Student: What surface does this nanobody cover on the HTH cro/C1-type domain-containing protein from Lawsonella?

Target: MNINAEFRALKQLSGLTSQHIADKFDVGLRTAQRYETEYTPRSEIMEYLRSIVEDDTQYVEEVLDGIEADIHEANEQLGEVRNPGAVRLLRYLNSHYYYQANGVEAIPYERYTARLGRIISALILDGYEIEYEYYTTEEG

Starting nanobody: QVQLQESGGGLVQAGGSLRLSCAASGSIFIINFMGWYRQAPGKQREFVAISIPRDTNYAGSVKGRFTISRDNAKNTVYLQMNSLEPEDTAVYYCNVFFLAQHYWGQGTQVTVSA

The two are predicted to dock like this:
Amino acid sequence: MNINAEFRALKQLSGLTSQHIADKFDVGLRTAQRYETEYTPRSEIMEYLRSIVEDDTQYVEEVLDGIEADIHEANEQLGEVRNPGAVRLLRYLNSHYYYQANGVEAIPYERYTARLGRIISALILDGYEIEYEYYTTEEG
Amino acid sequence: QVQLQESGGGLVQAGGSLRLSCAASGSIFIINFMGWYRQAPGKQREFVAISIPRDTNYAGSVKGRFTISRDNAKNTVYLQMNSLEPEDTAVYYCNVFFLAQHYWGQGTQVTVSA
């Protein structure tokens, strides 16, 4: 097993940046970047990334289960079983709008977008049509 | 984690119109099922209308008079109520299905006088 390849895979899957890791573990940015290739990542950094990916995987599964439950409940309201056709998915235009809406204590924007990408991928594989929209905060 | 704010209720004479609004806030990135219920004095809460991705549905008693619509960018659902009758008098509740949970607003009073 190659620990640097695992670090790169976990970083990619979590969406977390080298800068985030550098800041969180008080290492230099160059050091954090080199964990992908040549420096051995500290065990606490690997444990952190593994836990993030595990938590995000569970979150994705819970969201997918919730969407199916929502569709079932809506079909009960309709009094018939329908293919819902589409799922509407709201996105932020950029990190500025993300933090404005969710606060500076929210998970990193890059992690949020990576996790959302996993949800989108699963919905596509399950045959859902997806309708995308950007959040707006302005009165029209 | 989802908060709903209804508005637009009030007193109106029979034959009049009102428009209800419900804005959803919180960490909501998928909301596809929003609707309205109402509860008249001494009665159980009843279904009024629901908006789903490609369709709407209405209780038979309001079909043709009420129209549900939504602004997805604002996570807001509307209920346009026309040709109001005294029997429409109720507290109207916004309902959102989000990730296997129902969220309810505080309710807004609609009173239709003869």
């Amino acid at each position: 097993m190659n620990i640097n390849a695992e670090f790169r895979a976990l970083k990619q899957l979590s969406g977390l940046t080298s800068q985030h890791i550098a800041d969180k573990f008080d290492v230099g940015l160059r050091t954090a970047q080199r964990y992908e290739t040549e420096y051995t990542p500290r065990s606490e950094i690997m444990e952190y990334l593994r836990s993030i990916v595990e938590d995000d995987t569970q979150y994705v599964e819970e969201v997918l289960d919730g969407i199916e439950a929502d569709i079932h409940e809506a079909n009960e309201q309709l009094g018939e079983v329908r293919n819902p056709g589409a799922v509407r998915l709201l996105r932020y235009l950029n990190s500025h709008y993300y933090y404005q809406a969710n606060g500076v204590e929210a998970i990193p924007y890059e992690r949020y977008t990576a996790r959302l990408g996993r949800i989108i991928s699963a919905l596509i594989l399950d045959g859902y049509e997806i309708e995308y929209e950007y959040y707006t905060t302005e009165e029209g | 984690q989802v908060q709903l704010q209804e508005s637009g209720g009030g007193l109106v004479q029979a034959g009049g119109s009102l428009r209800l609004s419900c804005a959803a806030s919180g960490s909501i990135f998928i909301i596809n099922f929003m609707g309205w219920y109402r509860q008249a004095p001494g009665k159980q809460r009843e279904f009024v209308a629901i908006s789903i991705p490609r369709d709407t549905n209405y209780a038979g008693s309001v079909k043709g008079r009420f129209t549900i619509s939504r602004d997805n960018a604002k996570n807001t659902v509307y209920l346009q109520m026309n040709s109001l009758e005294p029997e429409d008098t109720a507290v109207y509740y916004c309902n959102v299905f989000f990730l296997a949970q129902h969220y309810w607003g505080q309710g807004t009073q609609v009173t239709v006088s003869a």

Tutor: Mainly a helical face running from target Val63 to Leu78, and the neighbouring strand around Leu90. All structures and outcomes here are computed, not measured. Numbering is sequential along each chain, without an antibody scheme. Mutations are always in the binder, and the partners they touch are the target's.

Student: Take F97Y+A100G, in CDR3. Phe97 lies against target Asp70, Glu73, Ala74 and Gln77, and Ala100's backbone hydrogen-bonds to Asp70. Is affinity gained or lost?

Tutor: Predicted affinity is lost. No reliable pose emerges, and this pair alone cannot show which mutation is responsible.

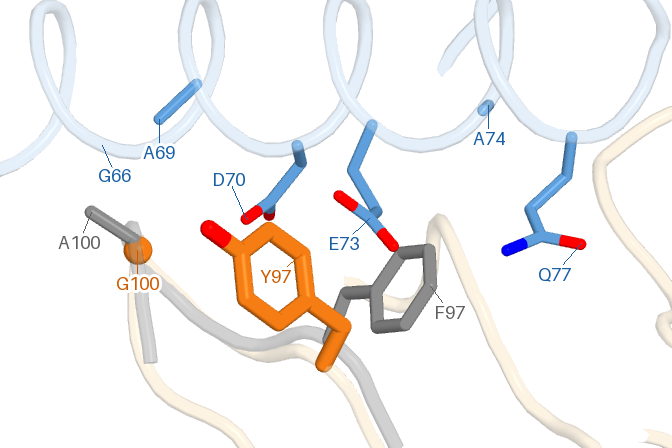
F97Y+A100G near target Asp70 and Glu73, with old side chains gray, new ones orange and target residues blue. Each close-up shows one of several predicted models, with close polar atoms joined by dashes; the text counts only contacts that most of the models share.

Student: Does F97Y alone, changing that same ring on the helix, bind worse?

Tutor: Yes, it is predicted to, and its placement is uncertain. The added hydroxyl may lack room or a hydrogen-bond partner.

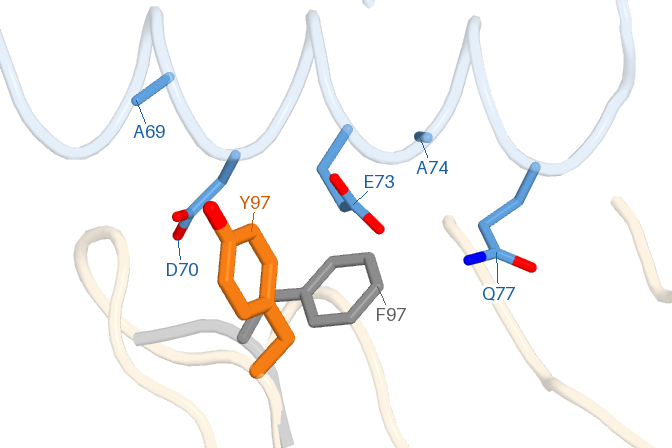
F97Y beside target Asp70, Glu73 and Gln77.

Student: Pro53 touches target Ala86, while Ala100 bonds to Asp70. Is P53L+A100H favourable?

Tutor: No, it is strongly unfavourable in the prediction, with no dependable pose. Either larger side chain might crowd the interface, or losing proline might reshape CDR2.

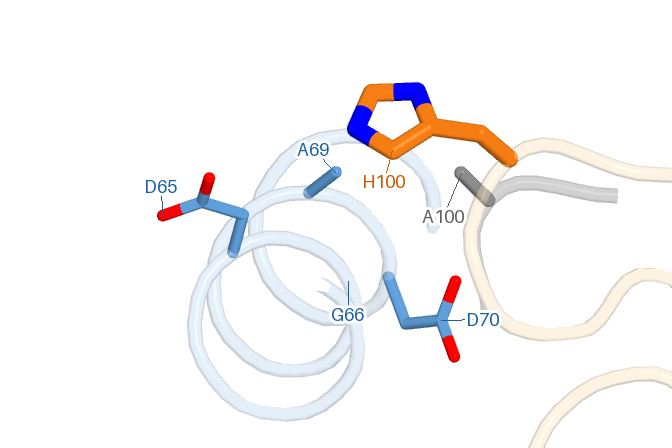
A100H near target Gly66 and Asp70.

Student: In CDR1, Phe29 nestles against target Val63, Leu116 and Ile119, and Phe33 against Asp70, Ile71 and Ala74. True or false: F29I+F33M weakens binding.

Tutor: True, modelled binding weakens, and the new contacts are uncertain. Both replacements are hydrophobic, so shape may matter at one or both sites.

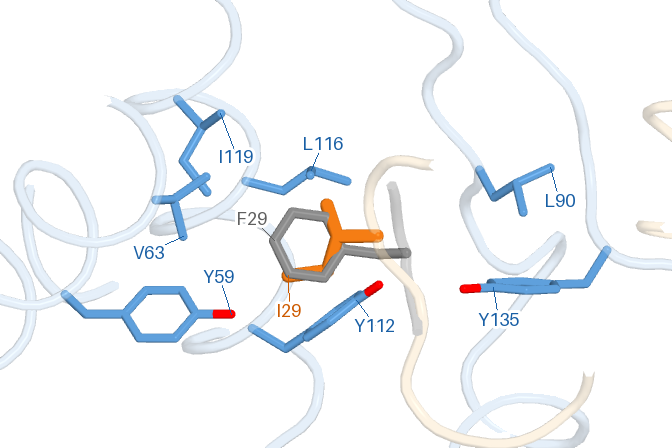
F29I among target Val63, Leu116 and Ile119.

Student: Does F97K, replacing the ring beside target Asp70 and Glu73, make a stronger partner?

Tutor: No, a far weaker one is predicted, without a settled pose. Lysine's charge complements those acids, but this result and tyrosine's suggest that the site prefers a wholly nonpolar side chain.

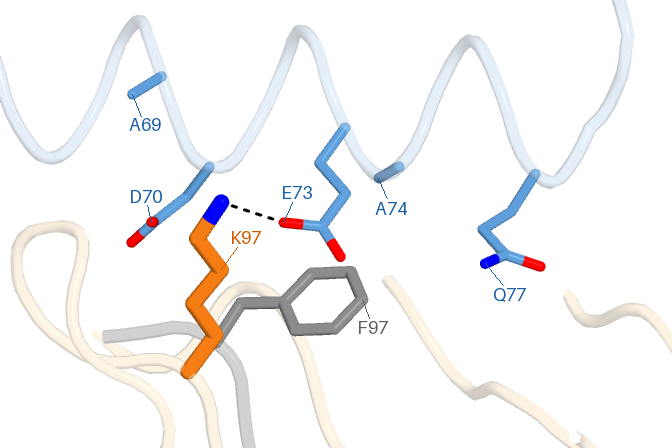
F97K beside target Asp70 and Glu73.

Student: Consider F29M+F98K+L99R+H102Y. Phe29 occupies its hydrophobic patch, Phe98 grazes target Asp70, Leu99 covers Val63 and Gly66, and His102 hydrogen-bonds to Glu73. Does the hold change?

Tutor: Yes, the computed hold is much poorer, with no trustworthy placement. Charge near nonpolar surface could be costly, though no mutation can be singled out.

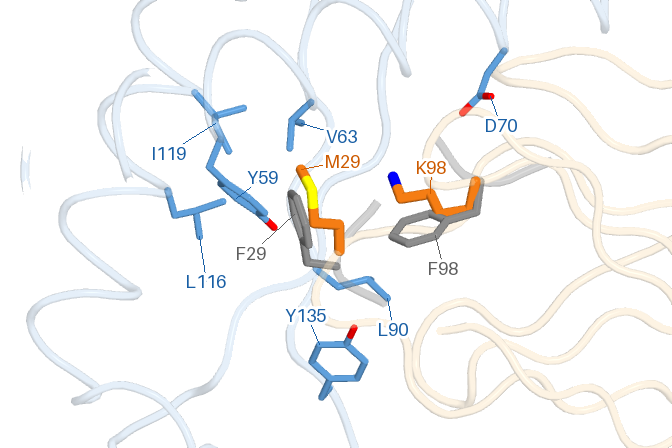
F29M+F98K, laid onto the earlier design's pose, near target Val63, Asp70 and Leu116.

Student: F29Y+I52M+R54Q+D55Q alters Phe29 in that patch, Ile52 against target Leu78, and the salt bridges from Arg54 to Glu129 and Asp55 to Arg82. Does affinity rise or fall?

Tutor: Predicted affinity falls sharply, so the starting sequence remains the working design. The pose is unresolved; burying a hydroxyl or removing the charge pairs might contribute.

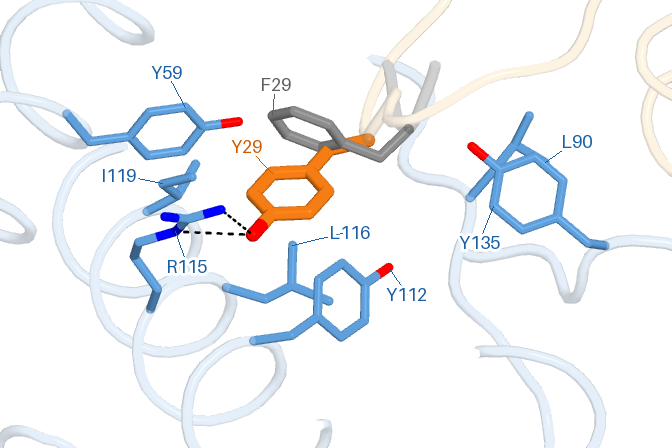
F29Y near target Tyr112, Leu116 and Ile119.

Student: Now F33L+I52V+N57K+A100G. Phe33 rests on target Asp70, Ile71 and Ala74, Ile52 and Asn57 touch Leu78, and Ala100 bonds to Asp70. Is binding worse?

Tutor: No, it is predicted to be better, and this becomes the working design. Leu33 meets target Glu73 and Gln77, Val52 brushes Ala74, and Lys57 hydrogen-bonds to Gln77's backbone while touching Leu78. Gly100 keeps the backbone bond to Asp70. Smaller side chains may seat the helix better, or lysine's reach may help, but the credit belongs to the set.

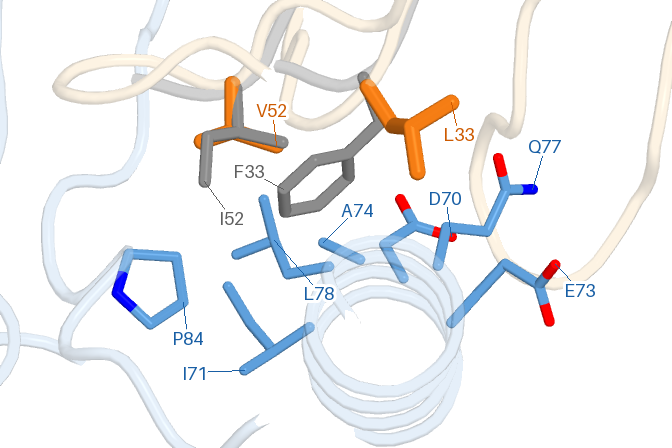
F33L+I52V along target Glu73, Ala74, Gln77 and Leu78.

Student: Asn32 hydrogen-bonds to target Asp70, and Pro53 contacts Ala86. Is N32A+P53D a favourable change?

Tutor: Yes, the prediction is favourable, and both mutations are kept. Ala32 has no consistent partner, while Asp53 forms a salt bridge with target Arg82. Binder Val52 settles onto Ala74, although Arg54 loses its bridge to Glu129. An acid plausibly suits this arginine-bearing region, but its effect is not isolated.

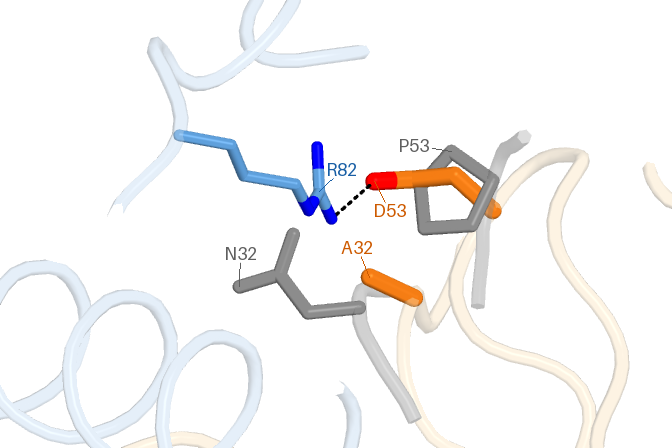
P53D+N32A with target Arg82, the old binder laid onto the new pose.

Student: Phe98 only skims target Asp70. True or false: F98Y makes a weaker binder.

Tutor: False, modelled binding strengthens, and Tyr98 joins the working design. It too only skims Asp70, and binder Arg70 now approaches the like-charged target Arg88. These contacts do not explain the gain.

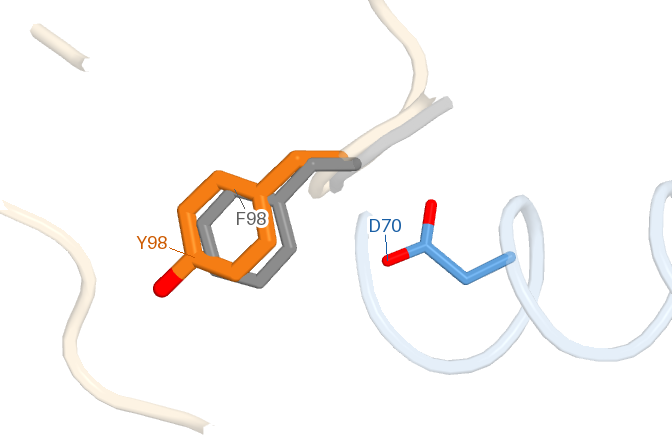
F98Y near target Asp70.

Student: Gly26 lightly touches target Tyr135, and Leu99 fits against Val63, Gly66 and Ile67. Does G26I+L99F give a stronger partner?

Tutor: No, a much weaker one is expected. Ile26 finds no lasting contact. Phe99 keeps the backbone bond to target Asp70 but misses Ile67, and binder Phe29 and Leu33 each lose some packing. The ring may fit poorly, or CDR1 may need glycine's flexibility.

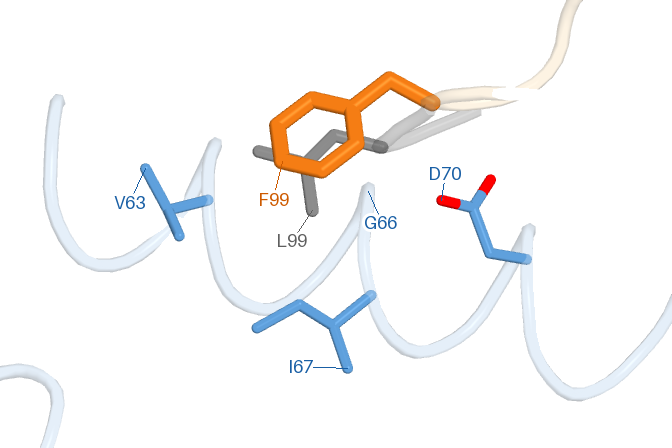
L99F with target Val63, Gly66, Ile67 and Asp70.

Student: Ser27's backbone bonds to target Tyr135, and Phe29 now sits among Val63, Ile67, Val87, Arg88, Leu89 and Leu123. Does S27N+F29S hold on differently?

Tutor: Yes, it loses much of its predicted hold. Asn27 hydrogen-bonds to target Tyr135, and Ser29 to Tyr112, Leu90 and Tyr135. However, the ring's packing disappears, as does the backbone pairing of binder Ile28 and Ile30 with the target strand. The new polar contacts probably cannot repay the loss of buried nonpolar surface.

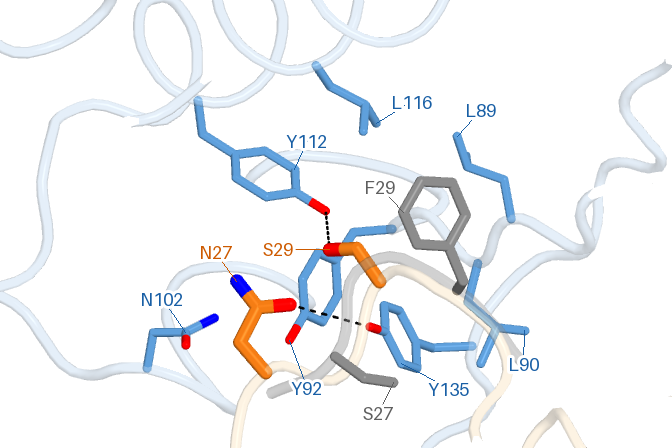
F29S+S27N near target Leu90, Tyr112 and Tyr135.

Student: Val52 contacts target Ala74 and Leu78, and in the working design Asp53 now pairs with Arg88. Does V52L+D53N gain or lose affinity?

Tutor: It loses a great deal of computed affinity. Leu52 makes only glancing contact despite its size, and Asn53 trades the salt bridge for a hydrogen bond to target Ala86's backbone. CDR1's contacts shift too. Poorer fit, lost charge or both could be responsible.

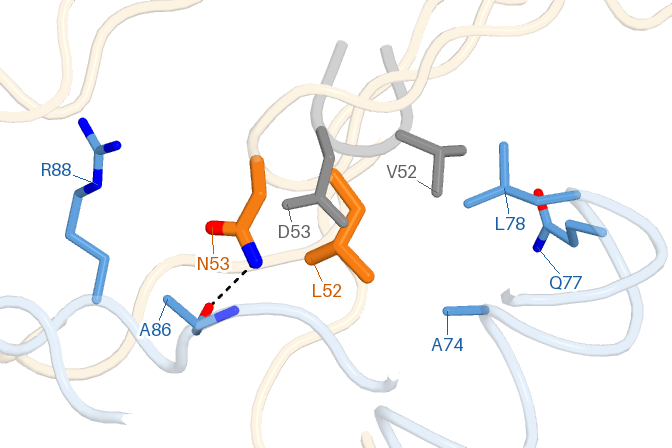
V52L+D53N near target Ala74, Leu78, Ala86 and Arg88.

Student: F29D changes only the ring lodged between the target's helices and strand. Does this variant bind worse?

Tutor: Yes, far worse by prediction. Asp29 hydrogen-bonds to target Tyr112 and Tyr135, while binder Ile28 and Ile30 again lose their strand pairing. Burying a carboxylate is costly, which likely explains why it leaves the hydrophobic pocket.

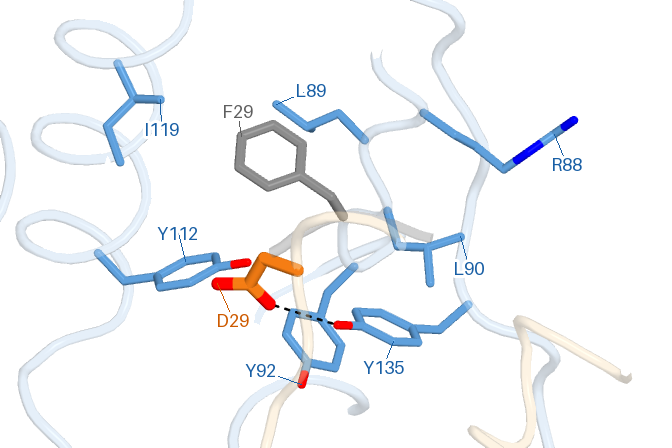
F29D near target Leu90, Tyr112 and Tyr135.

Student: Ser27 contacts target Tyr135 through its backbone. Is S27Y favourable?

Tutor: No, it is modelled as highly unfavourable. Tyr27 keeps that bond and adds packing against target Leu90, but binder Phe29 loses contact with Arg88, and binder Asp55 nears the like-charged target Glu80. The bulk may nudge the nanobody aside, though the contacts hardly explain so large a drop.

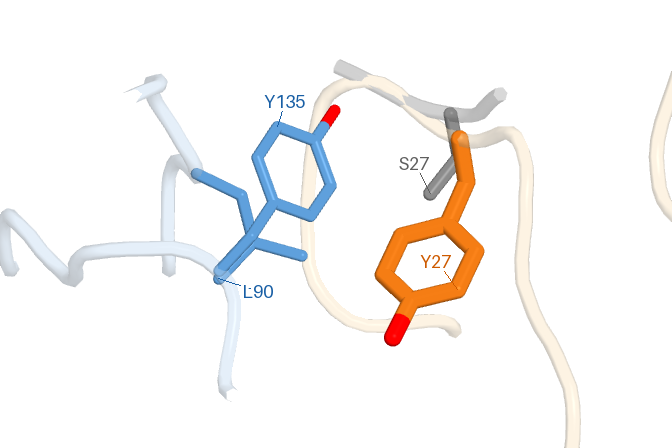
S27Y beside target Leu90 and Tyr135.

Student: Which design is best overall?

Tutor: The one carrying N32A+F33L+I52V+P53D+N57K+F98Y+A100G. It is predicted to bind far better than the start, with a confidently modelled interface.

Final nanobody: QVQLQESGGGLVQAGGSLRLSCAASGSIFIIALMGWYRQAPGKQREFVAISVDRDTKYAGSVKGRFTISRDNAKNTVYLQMNSLEPEDTAVYYCNVFYLGQHYWGQGTQVTVSA

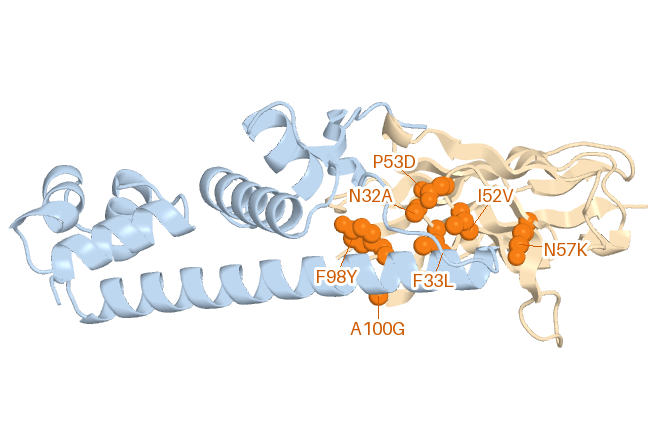
The whole final complex, with the target pale blue, the binder pale orange and side chains that differ from the start as orange spheres.

Student: What does this target want from a binder?

Tutor: The predictions favour nonpolar anchors: Phe29 in the pocket between the target's helices and strand, and Phe97 and Leu99 on the helical face. Backbone hydrogen bonds accompany them, from binder Ile28 and Ile30 to the strand, and from Leu99 and Gly100 to target Asp70.

Around that core they favour a small Ser27 and, for unclear reasons, Tyr98. Modest hydrophobic side chains at binder positions 33 and 52, an acid at 53 near the target's arginines, and lysine at 57 are also favoured, though only on evidence from combined mutations.

They disfavour small polar or acidic replacements for Phe29, a hydroxyl or positive charge at 97, and bulky rings at 27 and possibly 99. New hydrogen bonds appear to be a poor trade for well-fitted hydrophobic packing.